The target is a CRM domain-containing protein from Lactobacillaceae: MITGKQKRYLKAQAHSMRPVFQIGKEGLTDEWFEQVGHALEKRELLKVNVLQGAMLEAKEAAAAITANSEITVVQVIGHVLVLYRQAQDPKNRQISTSLQKITQHKR

The starting binder is a nanobody: QLQLQESGPGLVKPSETLSLTCTVSGGSIGKWWAIWGWIRQPPGKGLEWIGHINRSGNTKYNPSLENRVTISVDTSKNQFSLKLSSVTAADTAVYYCARVHIYFGRGLIVLILYRGQGTLVTVSS

Modelled complex:
């Protein structure tokens, strides 16, 4: 679960990104999750576009992604989803490292 | 290729606990986008979702069974398990473990992507 400050950080980081994956007529397949998962392992944050003709609207796709995986849906912007997941390999943890500093404020 | 195999006793006495283990091969149970489920089919009836679990141990259960159901995962053994307590004859069914997908197209749908061959569990004295 991410905080409001963490969410604002992720939105800012994603602002200038372009979508790199699509959700089409076949929906959220294992192959889709595998491809997106590999990308999230390297980048931690990316956008996907829900194509016209997909059987899911963007909000429905966001709910399905949340239910079936450990992906965080940061934002839904029209037909675009902003997706986040902490990398398992610590060497790939750039955004997630910054995100943890936001939650670990000095007391 | 992903394969799932149920194991456990096929005969359980009333009031006891039904216990099954699913062994996954050909793939890792520890994938972060995968959820694993138990389903059953009583004789002459349709499939009934029991519950599911992810690699972190987070579960969701069928509300009609949730007071009697525990699903557990052991990523080191590539296994997940089902315990159903206080069984009666109504719990006699073929039990399947499965890789499942929750879908929100026209309401909540549990899709079975891969499943085991099933194991009959009979509740009888």
């Amino acid at each position: 679960m991410i905080t409001g400050k963490q969410k604002r950080y992720l939105k800012a980081q994603a602002h200038s990104m372009r979508p790199v994956f699509q959700i089409g007529k076949e929906g959220l397949t294992d192959e889709w999750f595998e491809q997106v998962g590999h990308a999230l392992e390297k980048r931690e944050l990316l956008k996907v576009n829900v194509l016209q003709g997909a059987m899911l609207e963007a909000k429905e796709a966001a709910a399905a992604i949340t239910a079936n995986s450990e992906i965080t849906v940061v934002q839904v912007i029209g037909h675009v989803l902003v997706l986040y997941r902490q990398a398992q390999d610590p060497k790939n943890r750039q955004i997630s490292t910054s995100l943890q500093k936001i939650t670990q404020h000095k007391r | 290729q992903l394969q799932l195999q149920e194991s456990g006793p096929g005969l359980v006495k009333p009031s006891e606990t039904l216990s099954l283990t699913c062994t996954v091969s050909g793939g890792s149970i520890g994938k972060w986008w995968a959820i694993w489920g138990w389903i059953r089919q009583p004789p002459g009836k349709g499939l009934e979702w029991i519950g599911h679990i992810n690699r972190s141990g987070n579960t969701k259960y069928n509300p009609s069974l949730e007071n009697r159901v525990t699903i557990s995962v052991d990523t080191s053994k590539n296994q997940f398990s089902l315990k159903l307590s206080s069984v009666t004859a109504a719990d006699t069914a073929v039990y399947y473990c499965a890789r499942v997908h929750i879908y929100f197209g026209r309401g909540l749908i549990v899709l079975i992507l891969y499943r085991g061959q099933g194991t009959l569990v009979t509740v009888s004295s």

The site spans helices and neighbouring loops of the target. From the binder's CDR1 loop, Trp32 lies against target Gly37, Ser69, Glu70, Ile71 and Arg85, and Trp33 against target Phe33, Glu34 and Ser69. Arg55 in CDR2 pairs with target Glu70. In CDR3, Arg99 pairs with target Asp30, while residues 101 to 104 reach target Leu28, Phe33, Leu56, Ala63, Ala67 and Asn68. Numbering is sequential along each chain and follows no antibody scheme.

All structures and binding effects here are predicted by computer, not measured in a laboratory. Each design is built from and compared with the parent, meaning the best design so far.

## Positions 102 and 103

What happens to binding in the Ile102His + Tyr103Trp design?

It is predicted to go down. In the parent, Ile102 rests on target Ala67 and hydrogen-bonds through its backbone to Asn68, while Tyr103 touches target Leu56. The edited binder cannot be placed reliably, so its contacts offer no explanation, and neither edit is kept.

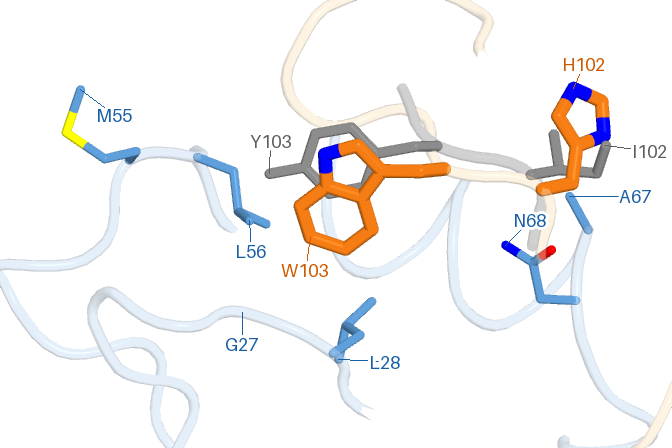
Ile102His + Tyr103Trp, with old side chains in gray, new ones in orange and target residues, including Leu56, Ala67 and Asn68, in blue. Each close-up shows one of several predicted models, with close polar atoms joined by dashes; the text counts only contacts that most of the models share.

## Position 104

Does Phe104Pro disrupt the binder's association with the target?

No, predicted association is greatly promoted, and this design becomes the parent. Phenylalanine touches target Ala63 and Ala67; proline touches both and adds Ala64. Its compact ring may fit these small helical residues better while stiffening CDR3. Nearby, binder His101 gains a hydrogen bond to target Asp30 and loses contact with Asn68.

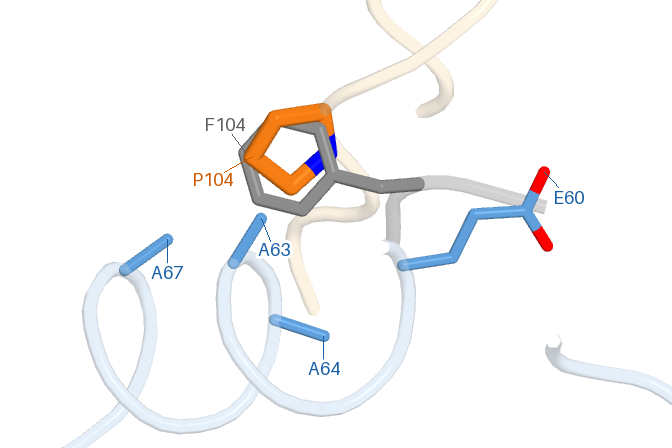
Phe104Pro beside target Ala63, Ala64 and Ala67.

## Position 32

Is the Trp32Phe design worth synthesizing if my goal is tighter binding?

Probably not; predicted binding looks unchanged, so Trp32 stays. Phenylalanine loses target Ser69 but keeps Gly37, Glu70, Ile71 and Arg85, along with the backbone hydrogen bond to Glu70. Binder Lys31 gains a salt bridge to target Glu34. A smaller aromatic ring seems sufficient here.

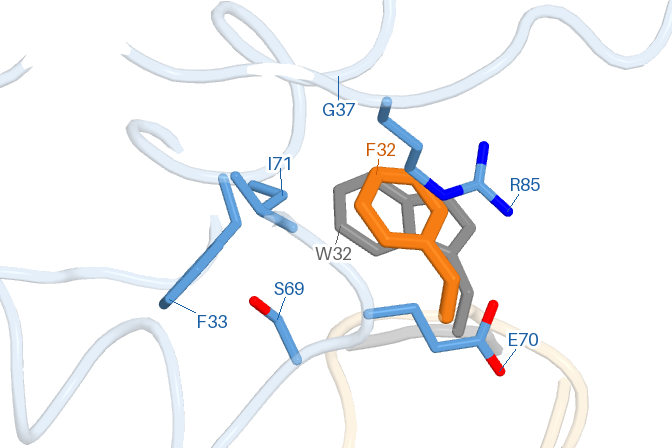
Trp32Phe among target Gly37, Ser69, Glu70, Ile71 and Arg85.

## Positions 55 and 103

I'm tempted to drop Arg55Asn + Tyr103Trp from the panel. Would that mean missing a better binder?

No, drop it; predicted binding declines sharply, and no dependable bound arrangement emerges. Neutral asparagine cannot reproduce the salt bridge from Arg55 to target Glu70, and tryptophan enlarges a side chain that sits against target Leu56 and Ala64 in the parent. Either edit could contribute.

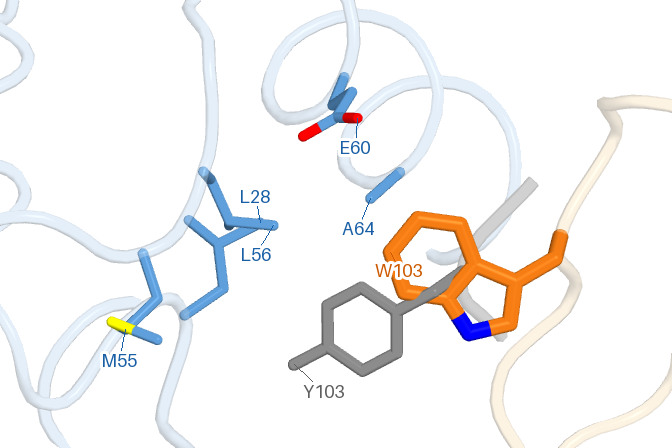
The Tyr103Trp edit near target Leu56, Glu60 and Ala64.

## Position 32 with an amide

Is complex formation with the target favoured or disfavoured by Trp32Gln?

It is strongly disfavoured in the prediction, and the binder's placement becomes uncertain. Glutamine is flexible and polar, with no broad face to lay against target Gly37, Ile71 and Arg85. Since phenylalanine is tolerated, the missing aromatic ring is the likely cause.

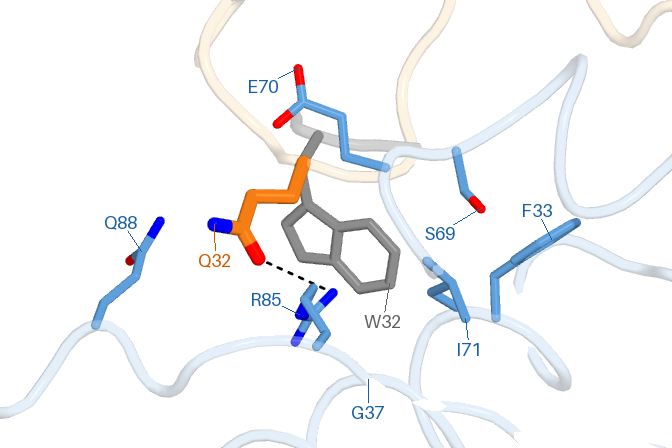
Trp32Gln with target Gly37, Glu70, Ile71 and Arg85.

## Position 103 alone

What happens to binding with Tyr103Trp by itself?

It is expected to fall, so tyrosine stays. Both rings touch target Leu56 and Ala64, and the extra bulk brings no new partner. Binder His101 trades its contact with target Thr29 and hydrogen bond to Asp30 for contact with Asn68, but these shifts do not clearly explain the decline.

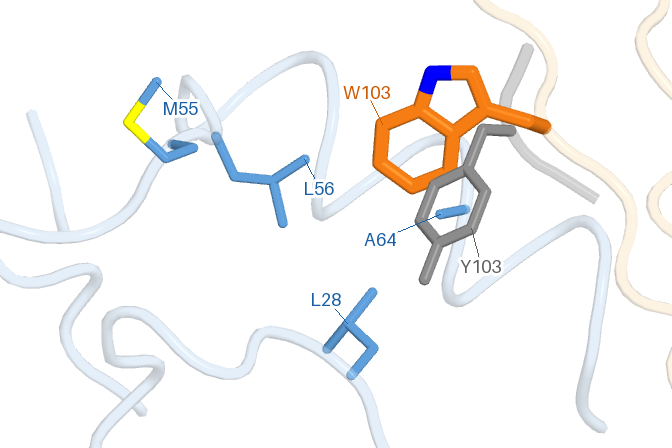
Tyr103Trp beside target Leu28, Met55, Leu56 and Ala64.

## Positions 56 and 103

Does Ser56Met + Tyr103Trp disrupt association with the target?

Yes, modelled association is weaker. Binder residue 56 only grazes target Glu70, as serine or methionine. Trp103 keeps target Leu56 but loses Ala64, and binder Pro104 comes away from target Ala67. Tyr103Trp is already unfavourable alone, so the methionine need not be responsible.

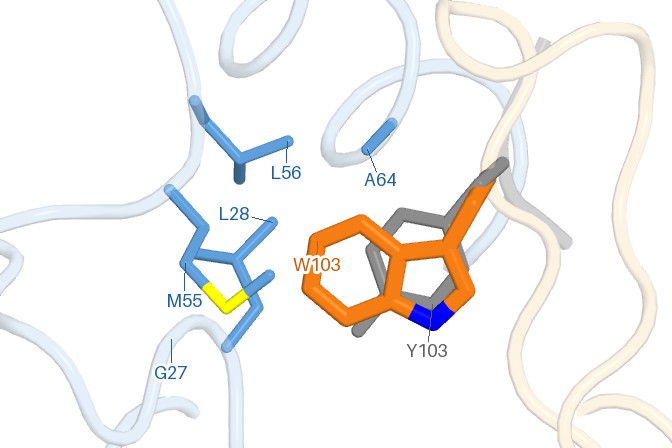
The Tyr103Trp edit near target Leu28, Leu56 and Ala64.

## Position 33

Is Trp33Lys worth making if I want tighter binding?

No, it is predicted to bind far worse, with no trustworthy placement on the target. The parent's Trp33 lies against target Asp30 and Phe33. Lysine might seem suited to the nearby acid, but its slender chain probably cannot replace a broad ring packed against phenylalanine.

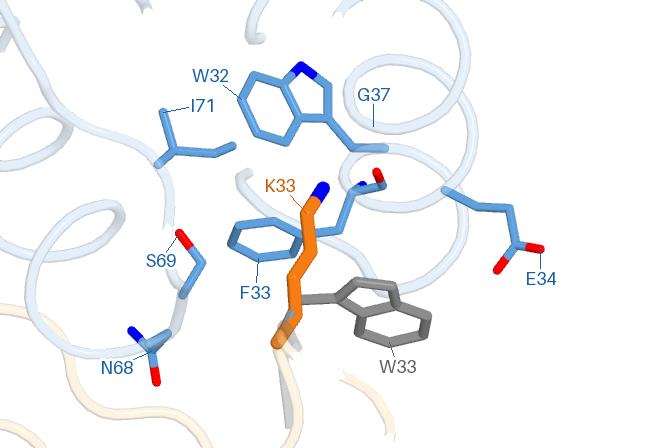
Trp33Lys laid onto the parent's pose, near target Phe33, Glu34 and Gly37.

## Position 114

Would leaving Tyr114Arg off the panel mean missing a better binder?

No, it is expected to bind about the same, and the parent stands. Tyr114 only brushes target Asp30, and arginine finds no lasting partner. Binder His101 shifts as it does with Tyr103Trp alone, leaving target Thr29 and Asp30 for Asn68, which suggests that this rearrangement by itself costs little.

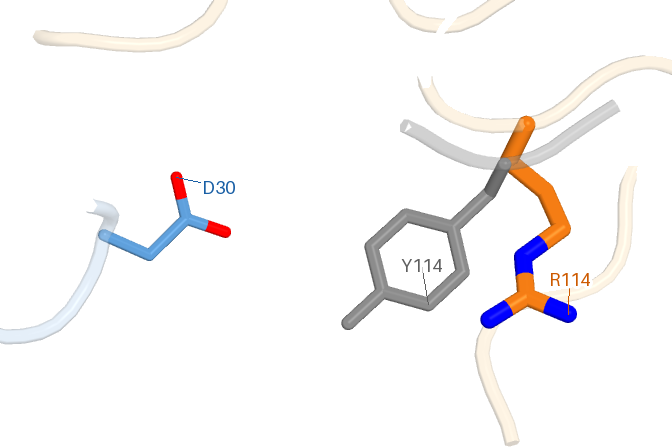
Tyr114Arg near target Asp30.

## Positions 102 and 113

Is complex formation favoured or disfavoured by Ile102Thr + Leu113Tyr?

It is predicted to be disfavoured. Thr102 keeps the backbone hydrogen bond to target Asn68 but loses Ala67. Where Leu113 skims target Asp30, Tyr113 hydrogen-bonds to the backbone of target Leu28. Binder Lys31 and Trp33 gain polar contacts with target Glu34, while His101 exchanges its bond to target Asp30 for contact with Asn68. These mixed changes identify no clear cause.

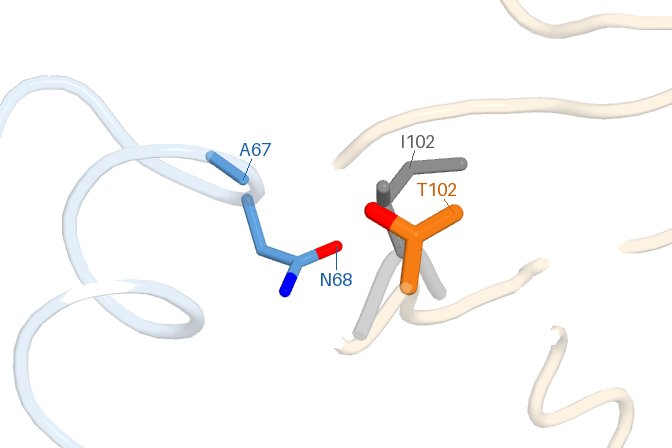
The Ile102Thr edit beside target Ala67 and Asn68.

## Position 104 with a hydroxyl

What happens to binding in the Pro104Thr design?

Predicted binding drops steeply, so proline stays. Proline sits against target Ala63, Ala64 and Ala67, whereas threonine scarcely reaches Ala63 and Ala67. Together with the phenylalanine comparison, this suggests that the alanine patch prefers a compact, nonpolar ring, perhaps also for the loop shape it imposes.

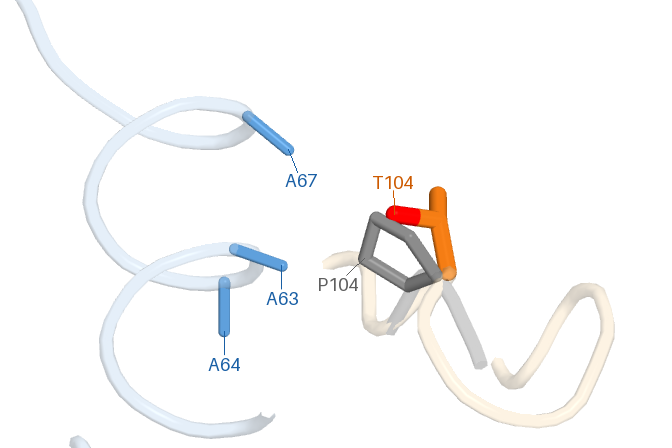
Pro104Thr facing target Ala63, Ala64 and Ala67.

## Position 101

Does His101Arg disrupt the binder's association with the target?

No, computed association is much stronger, and this design becomes the parent. Histidine touches target Thr29 and hydrogen-bonds to Asp30 and the Leu28 backbone. Arginine gives up Thr29, keeps the backbone bond, lies against target Leu28 and Phe33, and forms a salt bridge with Asp30. Its long chain and charged tip plausibly suit a hydrophobic patch bordered by an acid.

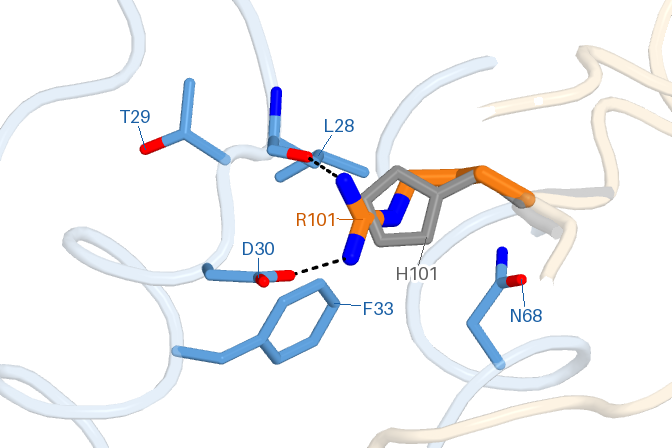
His101Arg among target Leu28, Thr29, Asp30 and Phe33.

## Position 102

Is Ile102Val worth synthesizing for tighter binding?

Probably not; modelled binding is about level, and isoleucine stays. Valine preserves both the packing against target Ala67 and the backbone hydrogen bond to Asn68, so isoleucine's extra carbon appears to add little.

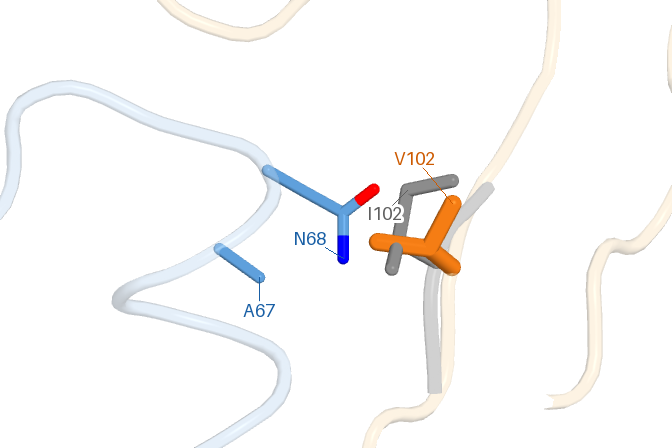
Ile102Val next to target Ala67 and Asn68.

## Positions 35 and 106

If I drop Ile35Gln + Arg106His from the panel, do I miss a better binder?

No, predicted binding is about the same, and neither edit is carried forward. Gln35 touches target Asn68, as isoleucine does, and adds hydrogen bonds to the backbones of Ala67 and Asn68. Arg106 has no stable partner, and His106 merely grazes target Glu60. The new bonds may only repay the cost of removing water from glutamine.

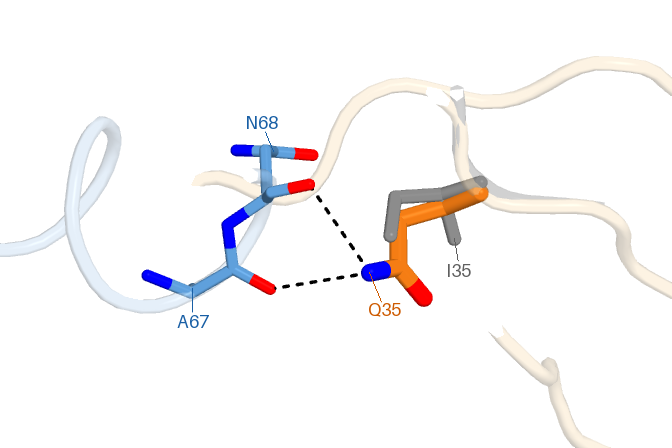
The Ile35Gln edit beside target Ala67 and Asn68.

## Positions 101 and 102

Does Arg101Ser + Ile102Gln favour or disfavour complex formation?

The prediction heavily disfavours it. Ser101 loses arginine's contacts with target Leu28, Asp30 and Phe33 and only brushes Asn68. Gln102 keeps its backbone bond to target Asn68 but loses Ala67, and binder Pro104 loses target Ala64. Removing arginine is a plausible main cause, though the paired edits leave that unproven.

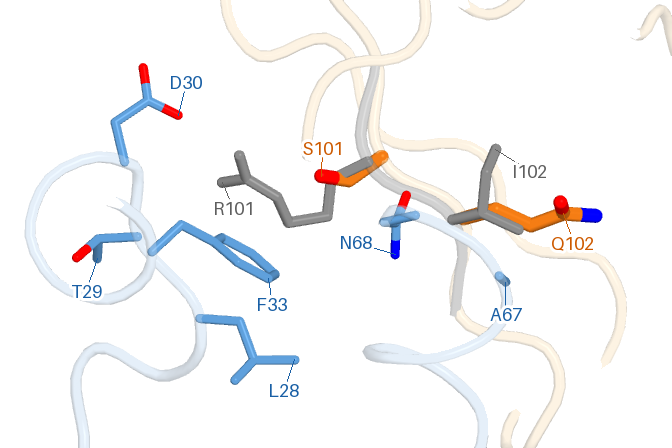
Arg101Ser + Ile102Gln with target Leu28, Asp30, Phe33, Ala67 and Asn68.

## Position 55

What happens to binding with Arg55Lys?

It is predicted to weaken, so arginine stays. Lysine keeps the salt bridge to target Glu70 and avoids arginine's close approach to the like charge of target Arg85, while binder Ser56 gains a hydrogen bond to Glu70. The contacts do not account for the loss, but positive charge alone seems insufficient.

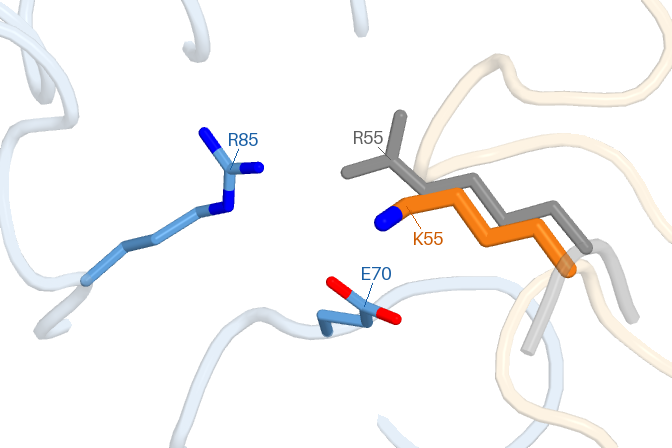
Arg55Lys near target Glu70 and Arg85.

## Positions 33 and 35

Does Trp33Tyr + Ile35Leu disrupt association?

No, predicted association improves, and both edits pass into the new parent. Tyr33 retains tryptophan's packing against target Phe33 and Glu34, adds Asp30, and hydrogen-bonds to Glu34. Leu35 touches target Asn68 just as isoleucine does. A ring bearing a hydroxyl may suit this aromatic and acidic surface, although neither edit is tested alone.

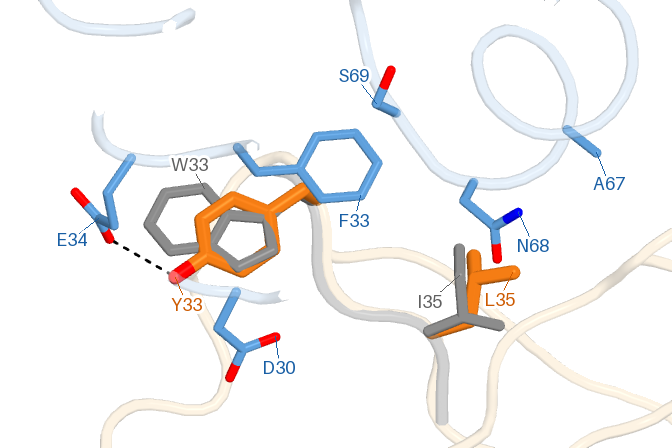
Trp33Tyr + Ile35Leu with target Asp30, Phe33, Glu34 and Asn68.

## Position 102 with a hydroxyl

Is the Ile102Ser design worth synthesizing if tighter binding is the goal?

Probably not; computed binding looks unchanged, and the parent stands. Serine loses the packing against target Ala67 but holds the backbone hydrogen bond to Asn68, and binder Arg101 loses contact with target Phe33. Position 102 seems to contribute more through its backbone than its side chain.

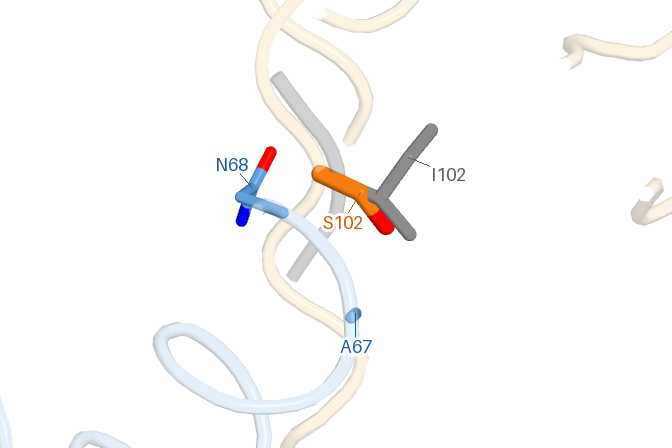
Ile102Ser beside target Ala67 and Asn68.

## What the predictions favour

The best design overall carries Trp33Tyr + Ile35Leu + His101Arg + Phe104Pro. Its interface is modelled with confidence, and it is predicted to bind far better than the starting nanobody.

Its sequence is: QLQLQESGPGLVKPSETLSLTCTVSGGSIGKWYALWGWIRQPPGKGLEWIGHINRSGNTKYNPSLENRVTISVDTSKNQFSLKLSSVTAADTAVYYCARVRIYPGRGLIVLILYRGQGTLVTVSS

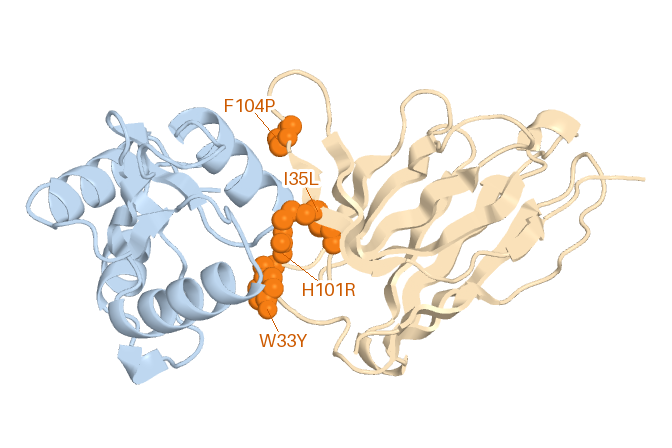
The whole final complex, with the target in pale blue, the binder in pale orange and side chains that differ from the start as orange spheres.

In CDR3, the predictions most clearly favour proline at binder position 104, against the target's alanine patch, and arginine at 101, where it combines packing, a bond to the target Leu28 backbone and a salt bridge to Asp30. In CDR1 they favour aromatic rings: tryptophan or phenylalanine at 32, and tyrosine at 33 in company with leucine at 35. Arginine is preferred at 55, opposite target Glu70, and tyrosine at 103, against target Leu56 and Ala64. Binder Arg99 also pairs with target Asp30, though no edit tests it.

Binder position 102 accepts valine or serine with its backbone bond intact, and the edits tried at 106 and 114 make little predicted difference. The changes to avoid, on these predictions, are flexible polar or charged side chains in place of the rings at 32 and 33, lysine at 55, tryptophan at 103, and phenylalanine or threonine at 104.